The starting design is a 118-residue nanobody set against a CEPU-1-like protein from the coral Acropora digitifera, possibly a single domain of it. All structures and changes in binding described here are a computer model's predictions, not observations.

Target: MPNITWTRLSDNSVVIMPLTDIRRQDAGKYRCTADNGIVSPANKDVWIVVQYPVEAIGFGENATVPQGGNKRFSCPVVGNPKPNISWYRGSEVSETQIFSGEKLEARESGCYTCVASNSVGKSVCITQCLEKSLPEH

Starting nanobody: QVQLQESGGGLVQAGGSLRLSCAASGYTGTPYVMGWYRQAPGKEREFVAAISYYGYTLYADSVKGRFTISRDNAKNTVYLQMNSLKPEDTAVYYCAANKNSSPNSPYWGQGTQVTVSS

This is the structural model for those sequences.
Amino acid sequence: MPNITWTRLSDNSVVIMPLTDIRRQDAGKYRCTADNGIVSPANKDVWIVVQYPVEAIGFGENATVPQGGNKRFSCPVVGNPKPNISWYRGSEVSETQIFSGEKLEARESGCYTCVASNSVGKSVCITQCLEKSLPEH
Amino acid sequence: QVQLQESGGGLVQAGGSLRLSCAASGYTGTPYVMGWYRQAPGKEREFVAAISYYGYTLYADSVKGRFTISRDNAKNTVYLQMNSLKPEDTAVYYCAANKNSSPNSPYWGQGTQVTVSS
């Protein structure tokens, strides 16, 4: 009867399968090795994927720039699958998206809302506002 | 009333290290996101690092590999280990924690001064 060993390939540690209480850090590649000591060991690899809903991991930042300046806003979120990010003008999600992507170049004073979503859970909305300062003297 | 109390700031030579702490009080639970911002004289407050309740971290590019954020959820406390400090890290460092589940209107601490001399 072959010896069966499971190895977490990220750190080469031996693990006991099945995993219980799976957490995000348990994601990765695992190798099952069957070795009877007579022939070359047989290997099979398994990927563990841990999905989770979008979470905010930072705060909305407000910015002040001089007249003629711009601000590049990011949407500080994580999630698996990777979140889709949509941008809207104002403090609420409107019917019209103004941009899709991780960073928005904001050119006008006012608020901009990113909406981050994936298939796992609720969307996250983060509002960030730009103020253009008046010129000094 | 929620209060954030920073500590650990000070004067340090370039290449040195500091550890900032921020304890949150007055919460009925644990903040979802805690983090650090900084503001140098004449500049906007800028993001430094944040950590979620589940331990996911986000860093500004300027501090990646030098700063490490961590938290103790039982104490509602966030830490910032700052290594390999540079003069451009000189700023007032502010602790932030979210209100309820919304990241849009955080509570802010009073700030702690970090000065890195060359």

Numbering runs sequentially along each chain, not by an antibody scheme. The nanobody's Val33 (CDR1), Tyr37 (framework), and Ala96, Pro103 and Pro106 (CDR3) gather around target Phe59. CDR2 reaches target Arg24, Ile57, Pro76 and Val78, while CDR3 also meets the target strand from Cys125 to Thr127. Each step alters the reference, the best design so far, and every change is to the nanobody.

## Step 1: Position 96

Ala96 in CDR3 rests against target Phe59. What does A96Q do? The variant is inferior by the score, and the model cannot place it confidently. A long polar side chain probably fits poorly where a methyl group meets the ring.

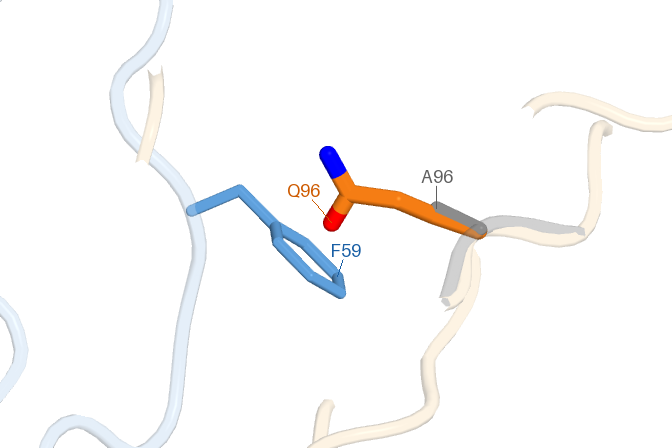
A96Q beside target Phe59, with the variant laid onto the earlier pose (old side chain gray, new orange, target residues blue). Throughout, dashed lines are the polar contacts of just the one model drawn; the text goes by what most predictions agree on, which may be fewer bonds.

## Step 2: Position 58

Leu58 in CDR2 touches target Ile57 and Pro76. How does L58F fare? By the score it is inferior, and no reliable pose emerges. The rigid ring may be too bulky here.

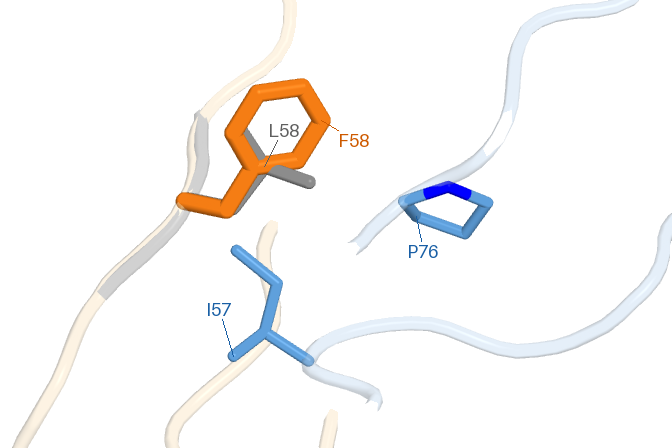
L58F near target Ile57 and Pro76, with the variant laid onto the earlier pose.

## Step 3: Positions 56 and 106

Tyr56 in CDR2 lies against target Ile57 and Val78, and Pro106 against target Phe59. What follows from Y56F with P106A? The pair scores as inferior, with an uncertain pose. Losing either the hydroxyl or proline's stiffness could be responsible.

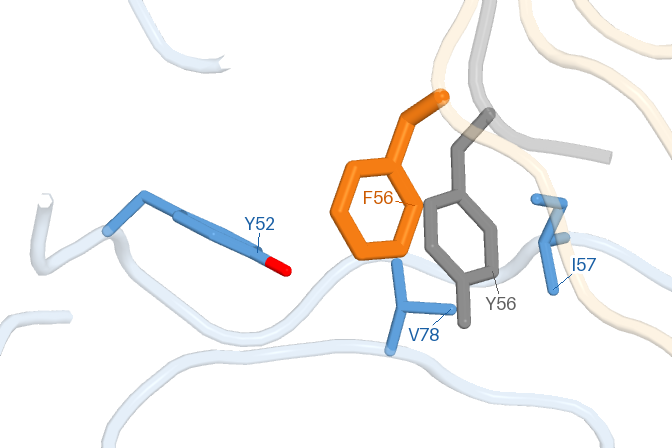
Y56F with target Tyr52, Ile57 and Val78.

## Step 4: Position 53

Tyr53 in CDR2 has no consistent contact with the target. Does Y53R matter? It proves superior by the score and becomes the reference. Arg53 forms a salt bridge with target Glu55, and this charge pairing plausibly outweighs the loss of a backbone hydrogen bond between nanobody Pro103 and target Gly60.

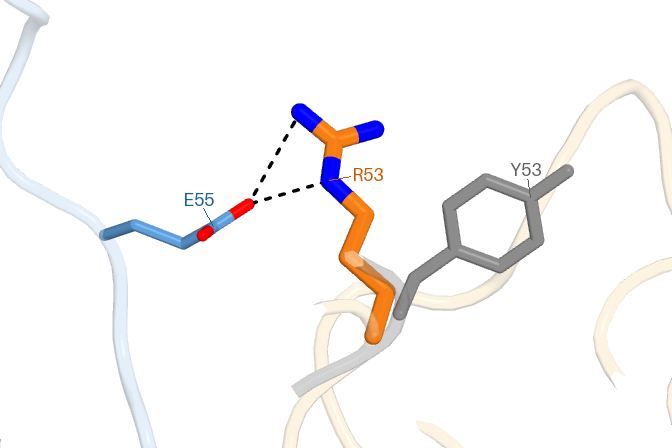
Y53R with target Glu55.

## Step 5: Positions 33 and 56

Val33 covers target Ala56 through Phe59, and Tyr56 still meets target Ile57 and Val78. What about V33M with Y56L? The result is far inferior by the score and has no dependable pose. Methionine may crowd the surface, or leucine may be a poor substitute for a flat ring.

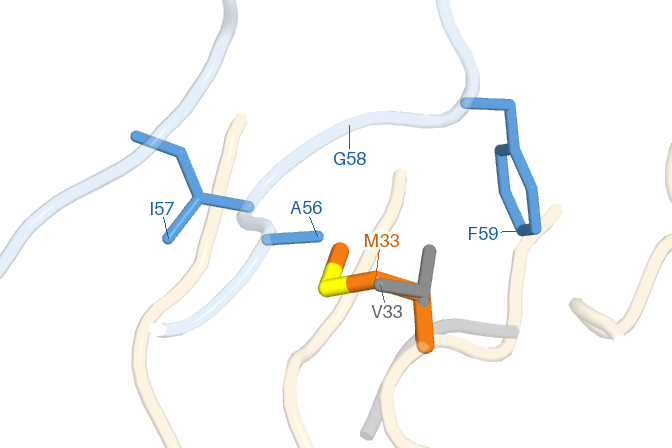
V33M with target Ala56, Ile57, Gly58 and Phe59.

## Step 6: Position 58

Leu58 now only grazes target Ile57, Gly58 and Pro76. What happens with L58N? The score rates it superior, and it is carried forward. Asn58 lies against target Ile57 and hydrogen-bonds to its backbone, so an amide seems more useful here than a loose hydrophobic contact.

Elsewhere, nanobody Tyr56 gains target Arg24 and Tyr52, and nanobody Phe47 reaches target Glu61. The Arg53 salt bridge drops out, as do contacts from nanobody Val33 to target Gly58 and nanobody Ser52 to target Ile57.

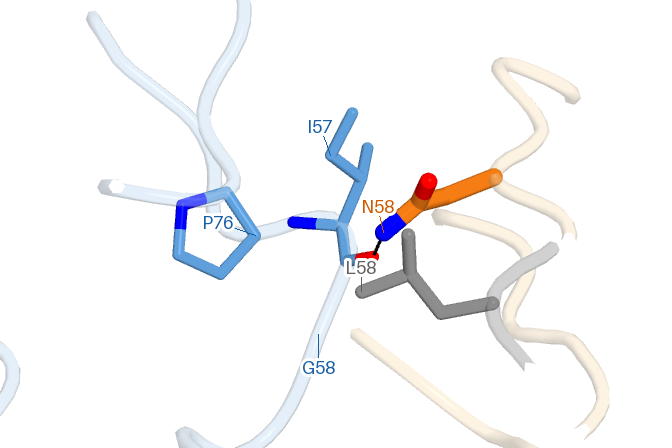
L58N with target Ile57, Gly58 and Pro76.

## Step 7: Positions 97 and 98

Ala97 and Asn98 in CDR3 just brush target Phe59. How do A97S and N98R work out? Together they are far inferior by the score, and the pose becomes unreliable. Such faint contacts do not explain this, though the loop's shape may be disturbed.

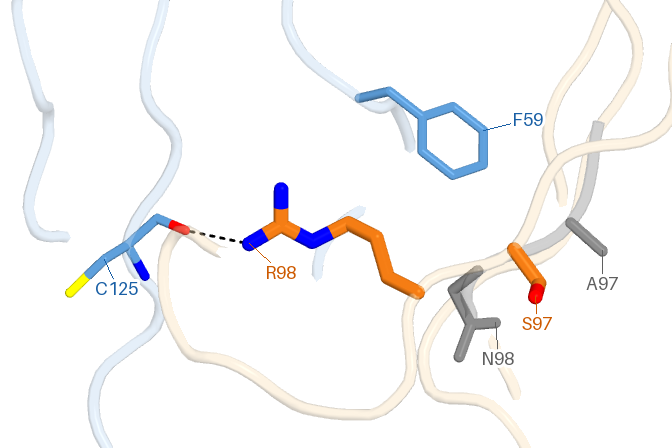
N98R and A97S with target Phe59 and Cys125.

## Step 8: Position 102

Ser102 in CDR3 makes no lasting target contact. What does S102N bring? It is about level by the score, so the reference stays. Asn102 only skims target Cys125, probably too lightly to count.

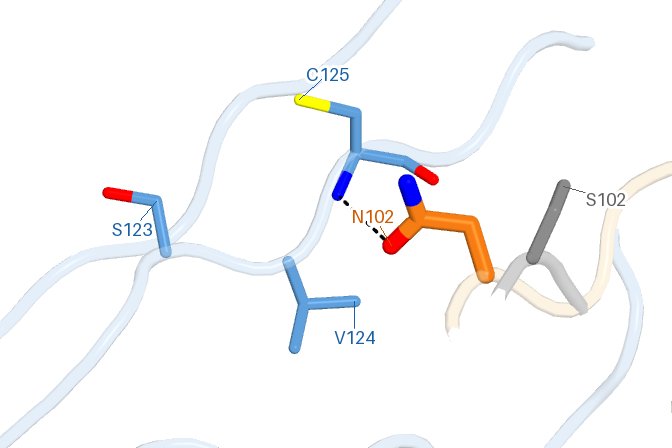
S102N with target Ser123, Val124 and Cys125.

## Step 9: Positions 33 and 105

Val33 now touches target Ile57 and Phe59, while Ser105 in CDR3 has no regular partner. What comes of V33I with S105D? This variant is superior by the score, and both changes are kept. Ile33 spans target Ala56 through Phe59, Asp105 finds no steady contact, and nanobody Phe47 leaves target Glu61. The extra methylene might fill space, or the aspartate might act indirectly; this step cannot separate them.

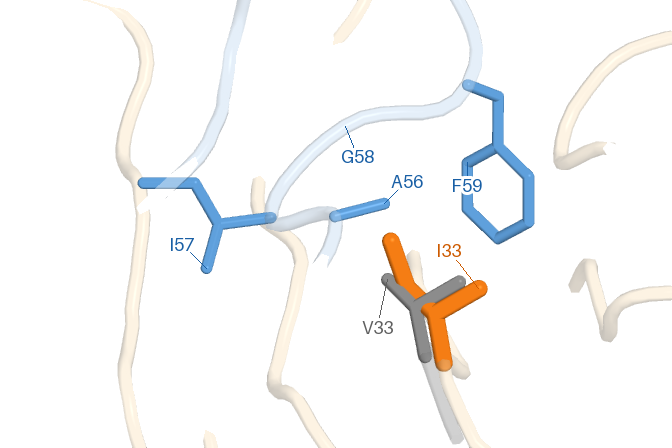
V33I with target Ala56, Ile57, Gly58 and Phe59.

## Step 10: Positions 54 and 96

Tyr54 in CDR2 sits against target Arg24 and Glu55, and Ala96 against target Phe59. Where do Y54W and A96M lead? The score finds them far inferior, and the model settles on no trustworthy pose. Both add bulk, and crowding at position 96 would agree with step 1, but either could be responsible.

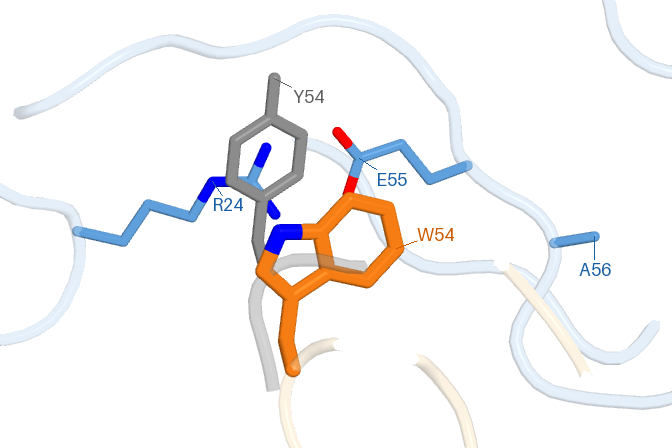
Y54W with target Arg24, Glu55 and Ala56.

## Step 11: Positions 56 and 58

Tyr56 contacts target Arg24, Tyr52 and Val78, with a hydrogen bond to Tyr52, and Asn58 bonds to the backbone of target Ile57. What do Y56R and N58L do? They are far inferior by the score, leaving the pose in doubt. Leucine cannot make the amide's bond, and arginine may be repelled by target Arg24, so both could contribute.

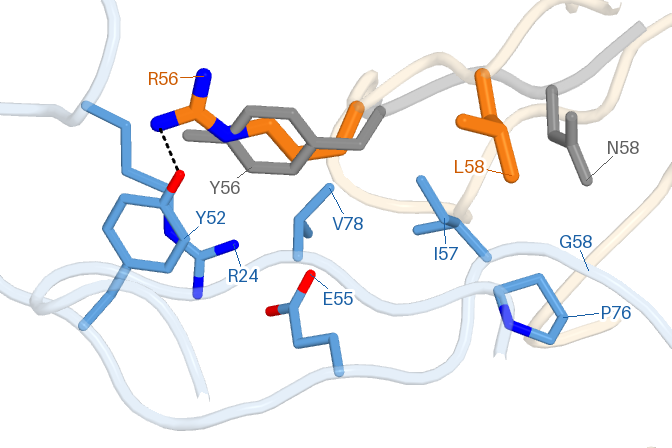
Y56R and N58L with target Arg24, Tyr52, Glu55, Ile57, Gly58, Pro76 and Val78.

## Step 12: Position 54

Tyr54 still leans on target Arg24 and Glu55. How about Y54L? Superior by the score, it becomes the reference. Leu54 rests on target Glu55 and hydrogen-bonds to it through its own backbone. Nanobody Ser52 also meets that glutamate, and the Arg53 salt bridge returns. The smaller side chain apparently lets CDR2 close around Glu55.

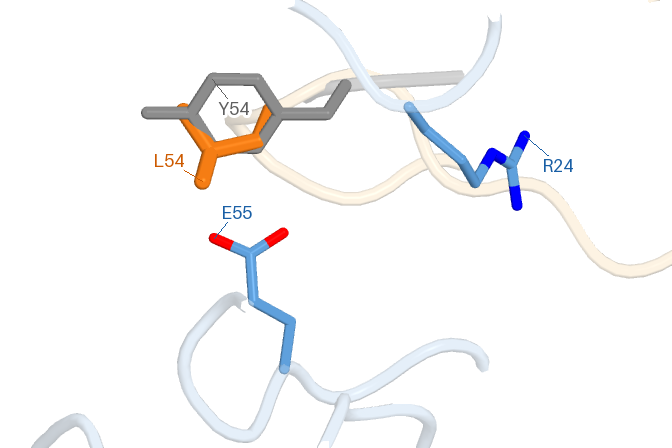
Y54L with target Arg24 and Glu55.

## Step 13: Positions 34 and 56

Met34 in CDR1 is at the fringe of target Phe59, and Tyr56 lies against target Arg24, Tyr52 and Val78. What results from M34F with Y56F? The combination comes out inferior by the score. Both phenylalanines keep the old partners, so the contacts offer no explanation. Position 34 usually points into a nanobody's core, where a ring could cause strain, but the missing hydroxyl may also matter.

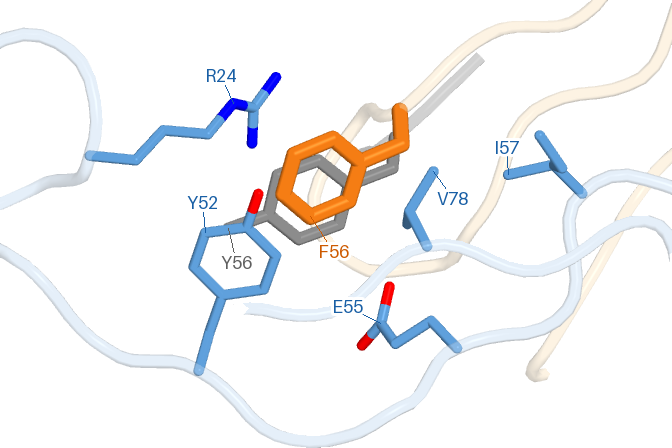
Y56F with target Arg24, Tyr52, Glu55, Ile57 and Val78.

## Step 14: Positions 33 and 102

Ile33 covers target Ala56 through Phe59, and Ser102 now hydrogen-bonds to the backbone of target Thr127. What do I33V and S102N yield? The score is about unchanged, and the reference stands. Val33 loses target Gly58, and the Arg53 salt bridge disappears. Asn102 keeps the backbone bond and adds another bond to target Thr127 and contact with target Ile126. Either these effects cancel or each is small.

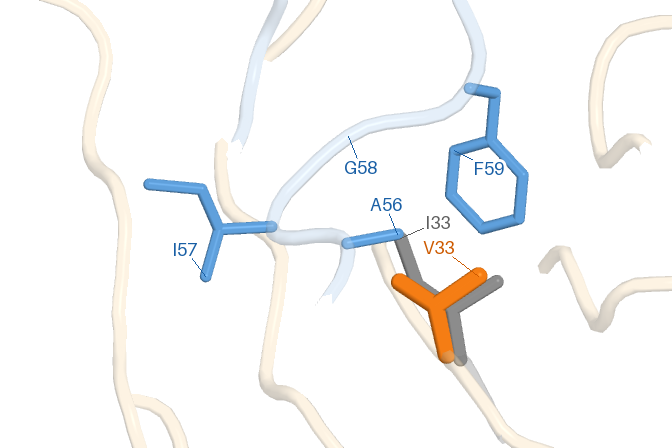
I33V with target Ala56, Ile57, Gly58 and Phe59.

## Step 15: Position 102

With Ser102 bonded to the backbone of target Thr127, what does S102N do alone? It is roughly equal by the score and is not adopted. Asn102 makes the same added contacts as in step 14, to no clear benefit. This suggests that valine and isoleucine are nearly interchangeable at position 33, so Ile33 cannot safely be credited for step 9.

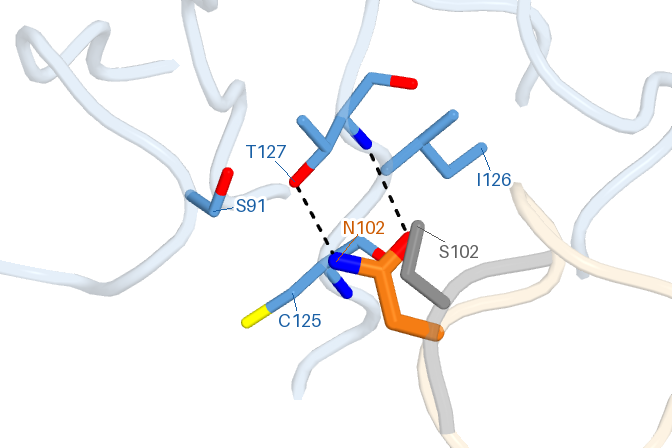
S102N with target Ser91, Cys125, Ile126 and Thr127.

## What the target wants

The best design comes from step 12 and carries V33I, Y53R, Y54L, L58N and S105D. It is far superior to the start by the score, and its predicted interface is confident.

Final nanobody: QVQLQESGGGLVQAGGSLRLSCAASGYTGTPYIMGWYRQAPGKEREFVAAISRLGYTNYADSVKGRFTISRDNAKNTVYLQMNSLKPEDTAVYYCAANKNSSPNDPYWGQGTQVTVSS

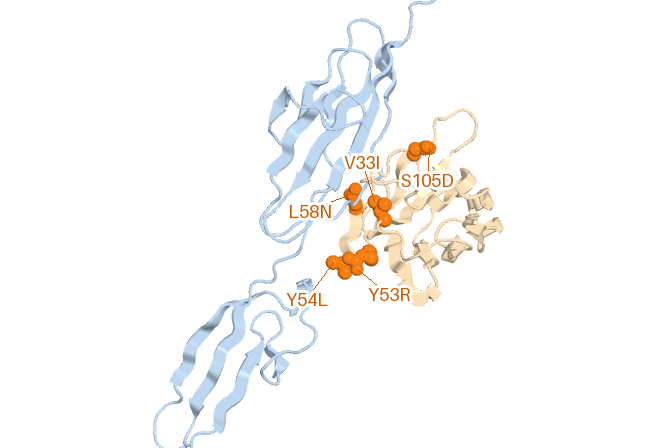
The whole final complex, with the target pale blue, the nanobody pale orange and side chains that differ from the start as orange spheres.

The predictions favor a snug, largely nonpolar pocket for target Phe59, made from isoleucine or valine at nanobody position 33, Tyr37, a small Ala96, Pro103 and Pro106. At its edge, nanobody Tyr37 hydrogen-bonds to target Glu61, and Asn104 pairs backbone to backbone with target Phe59.

In CDR2, they favor surrounding target Glu55 with Ser52, a positive Arg53 and a moderately sized Leu54, and offering the backbone of target Ile57 an amide at position 58. Serine or asparagine serves at nanobody position 102, beside target Thr127. Asp105 is retained, though its role is unresolved.

The predictions discourage long side chains at nanobody position 96 and leucine or phenylalanine at 58. They also favor keeping nanobody Tyr56 against target Arg24, Tyr52 and Val78, and leaving Ala97 and Asn98 alone, although those positions are only ever changed in pairs.